# Side-chain swaps in a minibinder against an archaeal DUF424 protein

The target was an archaeal DUF424 domain-containing protein, possibly represented by a single domain. Its site consisted largely of strands, bordered by loops and a short helical stretch.

Target sequence: MICARIISSDAGSILAACDKELLGKTFSEGDISLTVDENFYGNEEVDAETFKEMLKSSGIANLVGENCVSIAIELGLVTEKTVLKIEGIPHAQILNL

Starting 92-residue minibinder: MLYKPSEKLLKAIKKLSEEDKAFYFDFFEKEKSIREEREFRRMLRIVRKILEIEGISERKIKAVISYLKIMREYQGQQAIHDVAQLLDSVLQ

Modelled complex:
């Protein structure tokens, strides 16, 4: 289950998406913390096919969680080399322009 | 730093002036001081310089800058810690 939100910007749309179970949680490791803020990621659930369409149509994506990130890797939009893990939680930032 | 910058990114950083290079690395270690708008704007200029060195289009550079401004609005210090990851995503 994936929560997803589109944020409009001057340079195009930003897809903010996370695995639903992570919403509202904070993960910390070293000097870095990741808060899965509902104000950024939203609370609207989408299915995997809708999420894939949103990924393909968005110029920038910010993804948190194994489900979100694994789908983006499967689509070839990001590689493991640029995935950051915080407490084992994958986080990816994708520029698809 | 949890994210280890790629060799490509490190090479681009080495092409910066000594002053800009020092600011880039201090920026990540001075997270308490990043609250000032002037320091954030200087970081954005350095990000632009890195992307220009690597031949990234103006359209993509503007998208990265706009995204970082939005990330600062929503996630504050986290946006600062994620810059190397974002730059590697752009450079690959």
């Amino acid at each position: 289950m994936i929560c997803a939100r589109i944020i409009s910007s001057d340079a195009g749309s930003i897809l903010a998406a996370c695995d639903k179970e992570l919403l509202g949680k904070t993960f910390s490791e070293g000097d870095i913390s990741l808060t899965v803020d509902e104000n950024f990621y939203g609370n609207e659930e989408v299915d995997a096919e809708t999420f894939k369409e949103m990924l393909k149509s968005s110029g920038i994506a910010n993804l948190v969680g194994e489900n979100c990130v694994s789908i983006a890797i499967e689509l070839g939009l990001v590689t493991e080399k640029t995935v950051l893990k915080i407490e084992g939680i994958p986080h990816a930032q994708i520029l698809n322009l | 730093m949890l994210y280890k910058p790629s060799e490509k990114l490190l090479k681009a950083i080495k092409k910066l002036s000594e002053e800009d290079k020092a600011f880039y690395f201090d920026f990540f270690e001075k997270e308490k001081s990043i609250r000032e708008e002037r320091e954030f704007r200087r970081m954005l200029r350095i990000v632009r310089k890195i992307l220009e060195i690597e031949g990234i289009s103006e359209r993509k550079i503007k998208a990265v800058i706009s995204y970082l401004k939005i990330m600062r609005e929503y996630q504050g210090q986290q946006a600062i810690h994620d810059v190397a990851q974002l730059l590697d995503s752009v450079l690959q």

The binder initially engaged the site through its N-terminal loop and helices 4 and 5, meeting nonpolar target residues such as Ile14, Phe40 and Leu95 alongside polar Asn62 and Gln93. All structures were modeled, so every binding effect is a prediction rather than a measurement. Each trial was compared with the parent sequence, meaning the best design up to that point.

## Trial 1: K60Y and S89K

Swapping K60Y in helix 4 and S89K in helix 5 lowered predicted affinity. Tyr60 added the target's Leu95 to an existing Leu97 contact. Lys89 kept serine's hydrogen bond to the target's Gln93 backbone and lay against Gln93 and Leu95. However, the binder's Val90 lost Leu95, and its Tyr3 and Gln85 also lost contacts, suggesting that the larger side chains displaced their neighbors.

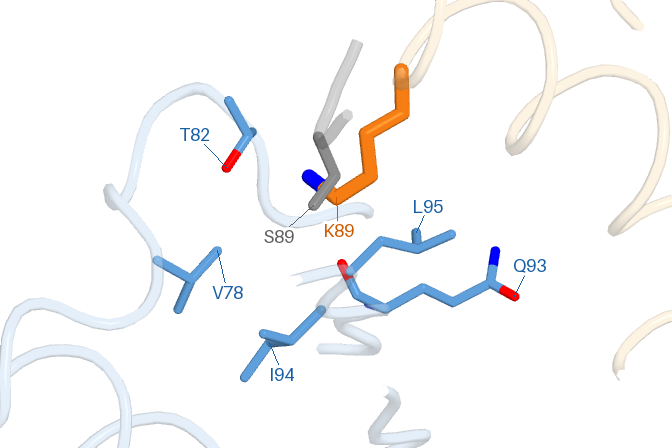
S89K is shown with the old side chain gray, the new one orange, and target residues including Gln93, Ile94 and Leu95 blue. Dashes in these pictures mark polar contacts in a single prediction; a bond that most other predictions lack is treated as absent in the text.

## Trial 2: R59E

R59E left predicted affinity essentially unchanged, and the parent sequence was kept. Arg59, in helix 4, had rested on the target's Leu97, whereas glutamate made no lasting contact. That interaction apparently contributed little.

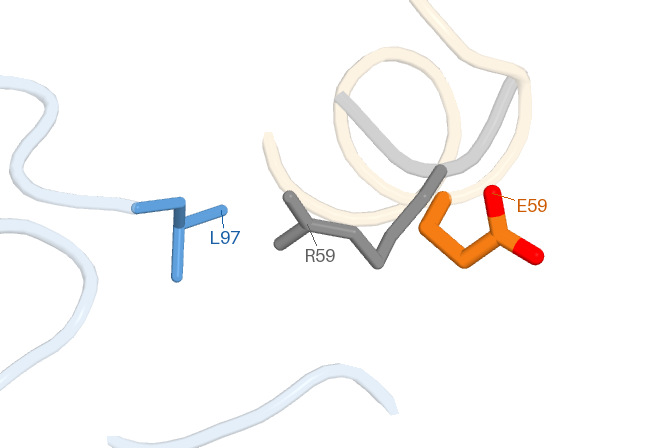
R59E is shown beside the target's Leu97.

## Trial 3: Y3S and D82E

With Y3S and D82E, predicted affinity held about level, and neither was retained. Serine gave up the N-terminal loop's contact with the target's Thr82. In helix 5, the longer Glu82 hydrogen-bonded to the target's His91 and Gln93, which aspartate had only grazed. Gain and loss may have canceled.

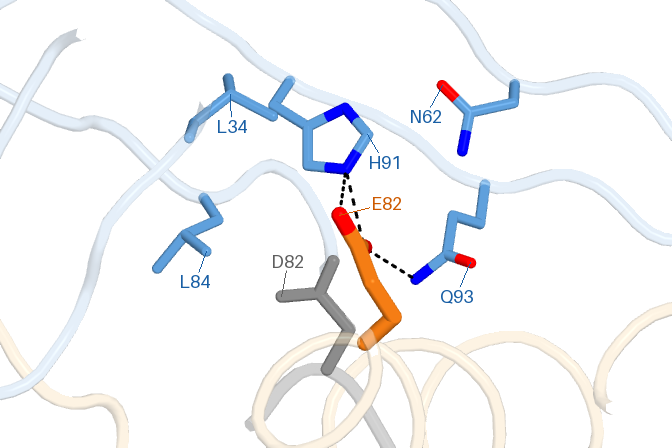
D82E is shown near the target's Leu84, His91 and Gln93.

## Trial 4: Y67R and Q75F

Predicted affinity fell sharply with Y67R and Q75F, both in helix 4. Tyr67 had covered the target's Ile14, Ile60 and Gln93 while hydrogen-bonding to Asn62 and Gln93. Arginine lost the Asn62 bond and the packing against Gln93, and placed a charge beside the isoleucines. Phe75 could not reproduce glutamine's bond to the target's Thr35 backbone. Either swap could have been costly.

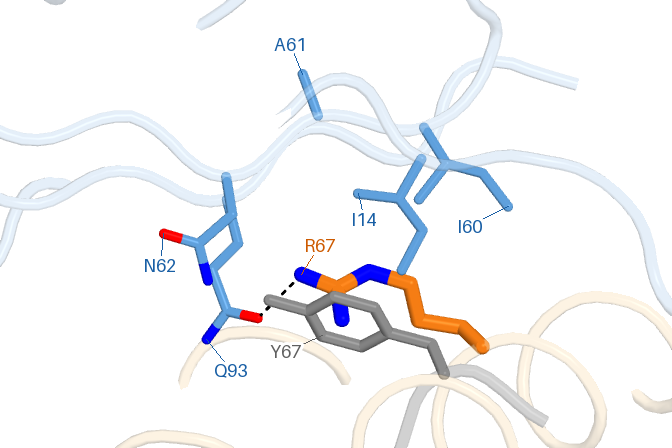
Y67R is shown among the target's Ile14, Ile60, Asn62 and Gln93.

## Trial 5: E31G

E31G raised predicted affinity, and this design became the parent sequence. Both glutamate and glycine at this loop position only skirted the target's Asp31. Removing a negative charge near that aspartate may have eased repulsion, or glycine may have let the loop relax. Elsewhere, the binder's Ala79 gained contact with the target's Ile32, and its Gln85 settled against Gln93.

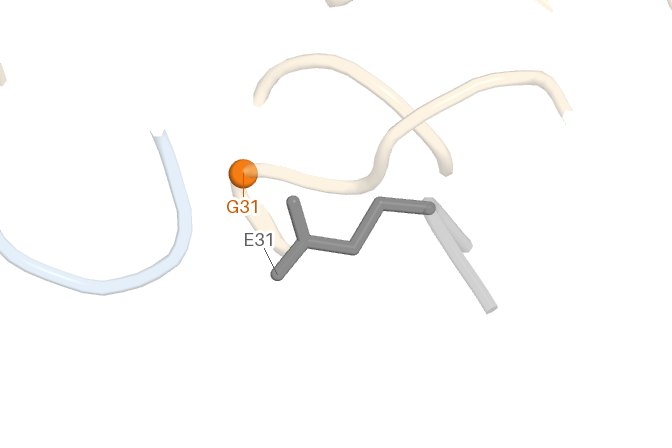
E31G is shown with the old binder laid onto the new pose and no target residue close enough to draw.

## Trial 6: E29D and Y74E

The pairing of E29D and Y74E reduced predicted affinity. Binder position 29, in helix 2, had no stable target contact in either form. Tyr74, in helix 4, had hydrogen-bonded to the target's Arg5 and packed against Asn39 and Phe40. Glutamate formed a salt bridge with Arg5 and kept Phe40 but lost Asn39, so the charge pair may have been poor compensation for the ring.

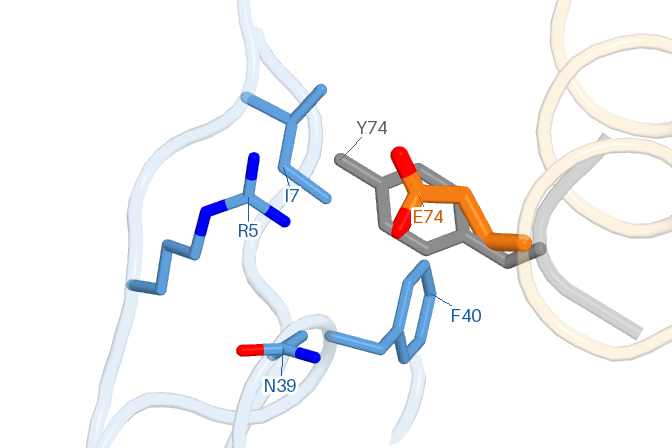
Y74E is shown with the target's Arg5, Ile7, Asn39 and Phe40.

## Trial 7: L2P and A63K

Predicted affinity declined with L2P and A63K. In the N-terminal loop, Leu2 had leaned on the target's Glu29 and Ile32, while proline made only glancing contacts. Lys63, in helix 4, kept the target's Ala11 and reached Ile60. The binder's Ala79 and Gln85 lost the packing gained with E31G, and the swaps' separate effects were unresolved.

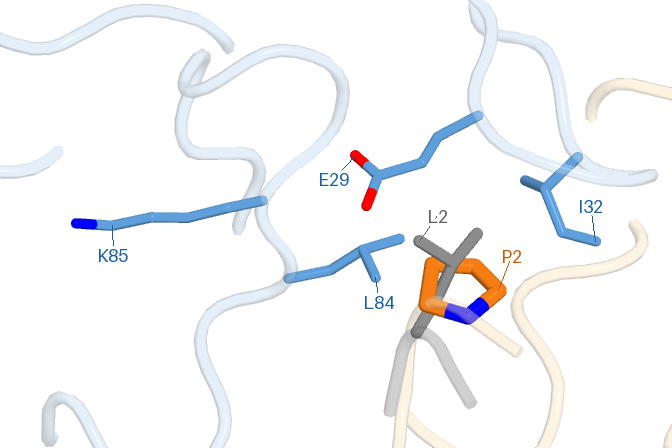
L2P is shown near the target's Glu29, Ile32, Leu84 and Lys85.

## Trial 8: L2P and Y74E

Combining L2P with Y74E also lowered predicted affinity. Pro2 only brushed the target's Ile32 and Leu84, and Glu74 again paired with Arg5 while losing Asn39. The binder's Lys60 also left the target's Leu97, consistent with a looser fit overall.

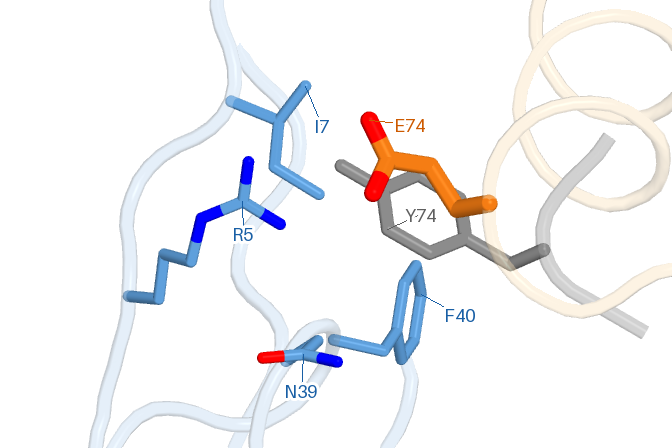
Y74E is shown beside the target's Arg5, Asn39 and Phe40.

## Trial 9: S66A

S66A alone produced a fall in predicted affinity. Ser66, in helix 4, had lain at the fringe of the target's Asp10 and Ala11, and alanine was similarly marginal near Ser9 and Ala11. The contacts did not explain the result.

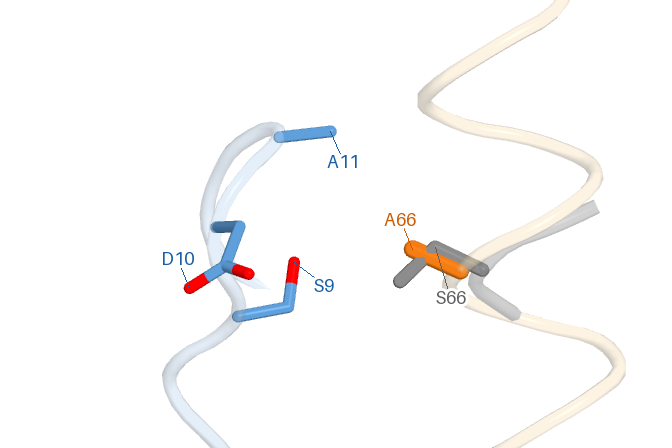
S66A is shown next to the target's Ser9, Asp10 and Ala11.

## Trial 10: S33V, Y67W and Y74H

Together, S33V, Y67W and Y74H caused a large drop in predicted affinity. Val33, in a loop, lost serine's faint contact with the target's Asp31. Trp67 reached the target's Phe40 but lost the Asn62 hydrogen bond, as arginine had. His74 kept Phe40 while giving up Arg5 and Asn39. Both replacements were aromatic, suggesting that tyrosine's particular shape and hydroxyl mattered at one or both positions.

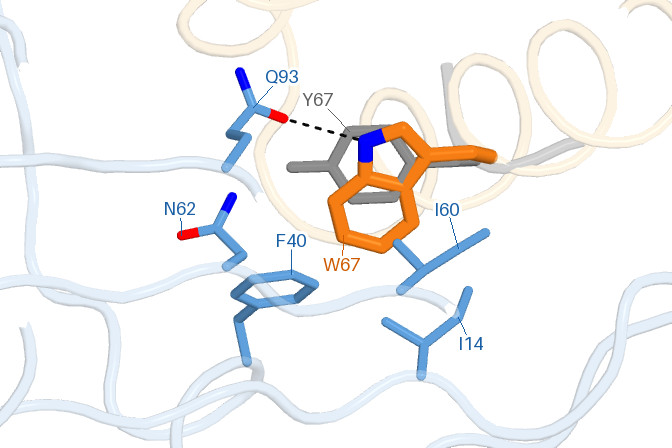
Y67W is shown among the target's Ile14, Phe40, Ile60, Asn62 and Gln93.

## Trial 11: L2A, R59N and K60Y

Predicted affinity fell steeply with L2A, R59N and K60Y. Alanine was too short to keep Leu2's packing against the target's Glu29 and Ile32, and Asn59 lost an already faint Leu97 contact. Tyr60 packed against the target's Leu95 and Leu97 and hydrogen-bonded to the Leu95 backbone. As in the first trial, its added contacts did not yield a better design.

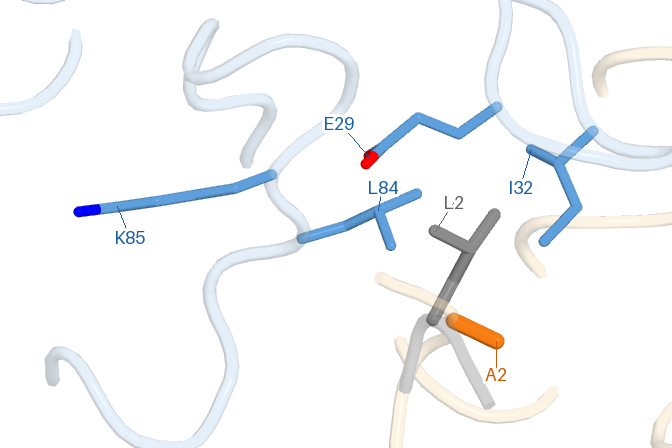
L2A is shown near the target's Glu29, Ile32 and Leu84.

## Trial 12: V64I and Y74F

The conservative swaps V64I and Y74F decreased predicted affinity. Ile64, in helix 4, pressed against the target's Leu95 and Leu97, where valine had scarcely reached Leu95. Phe74 retained Asn39 and Phe40 but lacked the hydroxyl that had bonded to Arg5. The binder's Ala79 and Gln85 also lost packing, so either the missing hydroxyl or the added bulk could have been responsible.

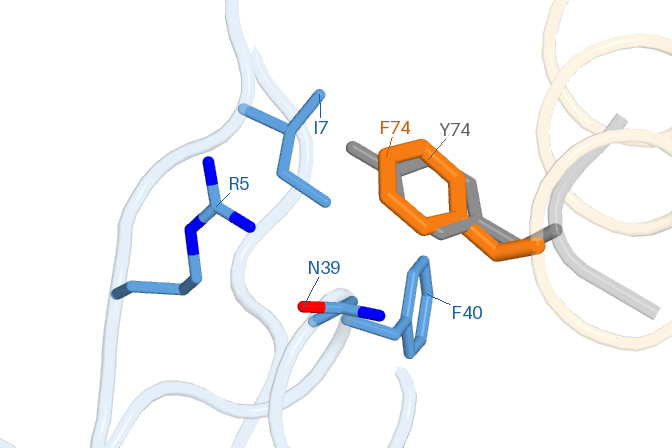
Y74F is shown with the target's Arg5, Ile7, Asn39 and Phe40.

## Trial 13: D82V and S89V

Predicted affinity rose with D82V and S89V in helix 5, and both entered the parent sequence. Val82 preserved a backbone hydrogen bond to the target's Gln93 while removing a charge. Val89 traded serine's hydrogen bond for packing against the target's Thr82, Gln93 and Ile94, and the binder's Gln85 gained a bond to His91. Compact nonpolar side chains appeared to suit this strand surface, although neither swap was tested alone.

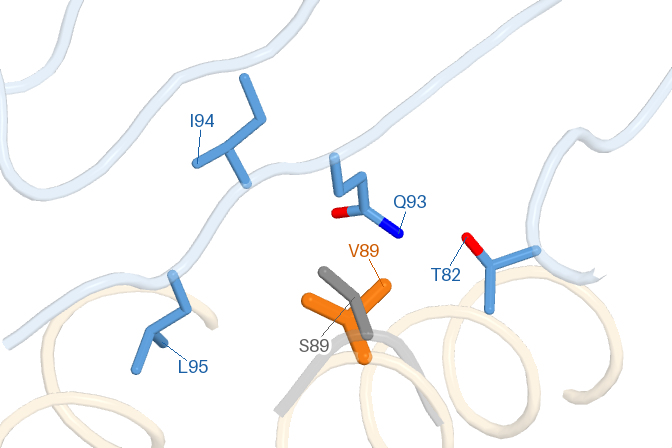
S89V is shown against the target's Thr82, Gln93, Ile94 and Leu95.

## Trial 14: L2P, A79P and L86A

L2P, A79P and L86A increased predicted affinity, and all were carried forward. This time Pro2 packed against the target's Ile32, Leu84 and Ile86 and made a backbone-to-backbone hydrogen bond with Lys85. Pro79 kept alanine's Ile32 contact and may have stiffened its loop. Ala86, in helix 5, withdrew from the target's Gln93, perhaps making room, as the binder's Tyr67 now reached Leu95. The binder's Ser33 and Arg35 lost polar contacts with the target's Asp31. Proline's fit at position 2 seemed to depend on the surrounding sequence.

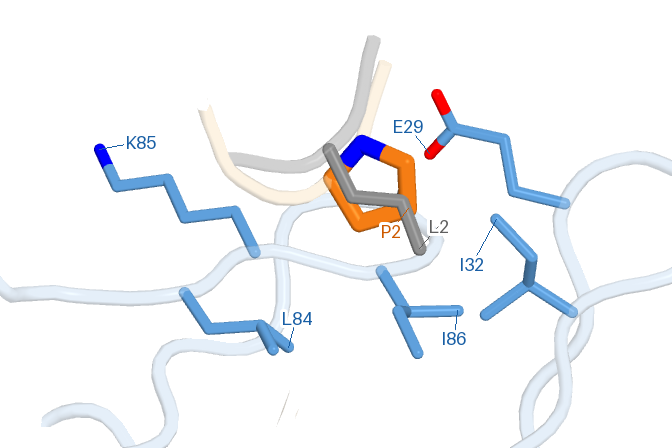
L2P is shown with the target's Ile32, Leu84, Lys85 and Ile86.

## Trial 15: A86R and V90A

A fall in predicted affinity followed A86R and V90A in helix 5. Arg86 hydrogen-bonded to the target's Gln93, but the binder's Tyr67 lost its packing there and Val82 lost its backbone bond. Ala90 gave up most of valine's contact with the target's Leu95. Crowding at Gln93 and thinner cover over Leu95 were both plausible causes.

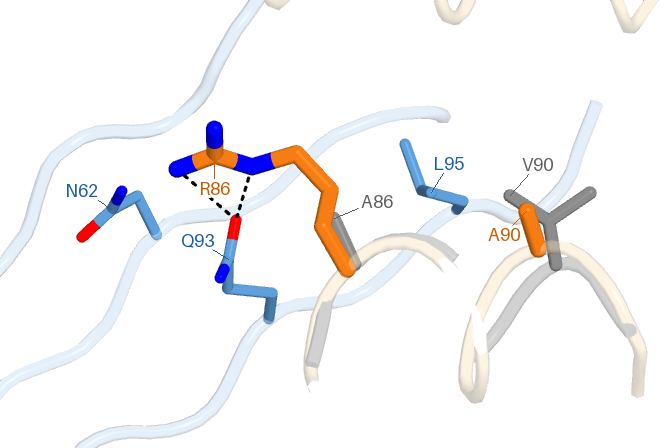
A86R and V90A are shown near the target's Asn62, Gln93 and Leu95.

## Trial 16: Y74E

On its own, Y74E lowered predicted affinity. In this parent sequence, Tyr74 spanned the target's Ile7, Asn39 and Phe40. Glutamate kept only Phe40 of these and formed the Arg5 salt bridge. The isolated swap suggested that the ring's broad packing was worth more than the charge pair.

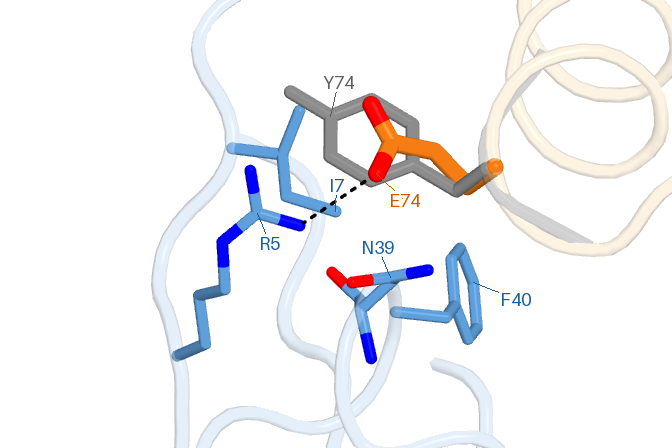
Y74E is shown among the target's Arg5, Ile7, Asn39 and Phe40.

## Trial 17: M1F, Y3L and Y74F

Predicted affinity went down with M1F, Y3L and Y74F. Phe1, like methionine, remained peripheral, and Phe74 preserved tyrosine's packing. Leu3, however, lost Tyr3's hold on the target's Thr82, Val83 and Leu84, while the binder's Pro2 lost Ile86 and its Lys85 backbone bond. This pointed toward a loosened N-terminal loop, without excluding a role for the Tyr74 hydroxyl.

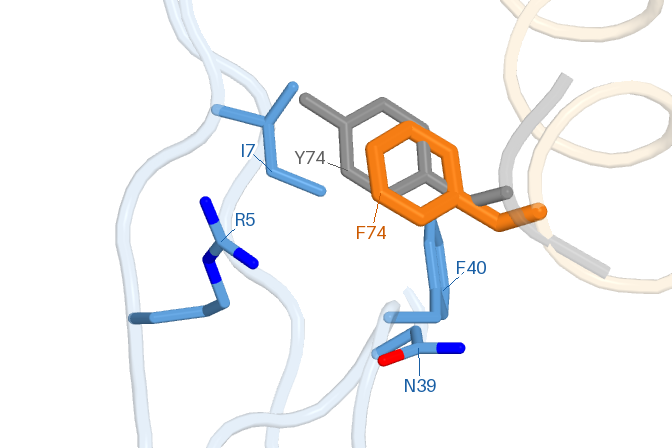
Y74F is shown beside the target's Ile7, Asn39 and Phe40.

## Trial 18: K14N and Y74E

K14N with Y74E reduced predicted affinity. Binder position 14, in helix 1, had no persistent target contact before or after. Glu74 again exchanged packing on the target's Ile7 and Asn39 for the Arg5 salt bridge, which probably accounted for the decline.

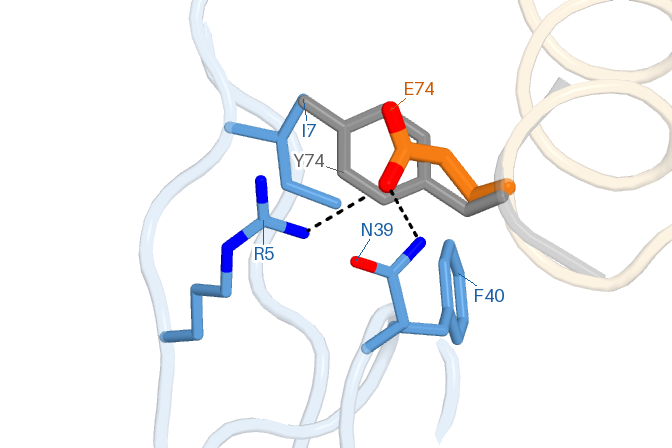
Y74E is shown near the target's Arg5, Ile7, Asn39 and Phe40.

## The resulting design

The best design came from trial 14 and carried L2P, E31G, A79P, D82V, L86A and S89V. Its predicted affinity was far above that of the starting binder, and its interface was modeled with confidence.

Final sequence: MPYKPSEKLLKAIKKLSEEDKAFYFDFFEKGKSIREEREFRRMLRIVRKILEIEGISERKIKAVISYLKIMREYQGQQPIHVVAQALDVVLQ

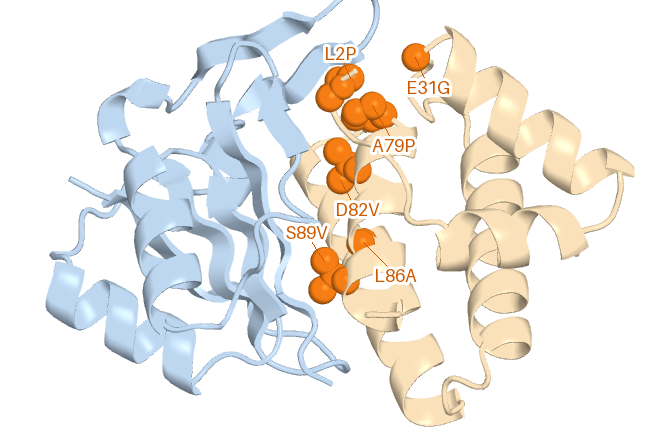
The final complex is shown with the target pale blue, the binder pale orange, and side chains that differ from the start as orange spheres.

## What the predictions favored

In helix 4, the predictions favored tyrosine at binder positions 67 and 74. Tyr67 combined packing on the target's Ile14, Ile60 and Leu95 with hydrogen bonds to Asn62 and Gln93, while Tyr74 covered Ile7, Asn39 and Phe40. Every design replacing either had lower predicted affinity, though only Y74E was tested alone.

In helix 5, the favored arrangement was compact and nonpolar: valine at 82, 89 and 90 and alanine at 86, facing the target strand from His91 to Leu95, with the binder's Gln85 supplying hydrogen bonds. In the loops, it included Pro2 and Tyr3 along the target's Thr82 to Ile86, Pro79 against Ile32, and glycine rather than glutamate at binder position 31. Only that glycine's benefit was isolated.

The predictions argued against trading Tyr74 for a salt bridge and against alanine at 66. More tentatively, they disfavored tyrosine at 60 and long, positively charged side chains at 63, 67, 86 and 89. Added contacts often came with losses elsewhere, so a swap was best judged by the fit of the whole interface.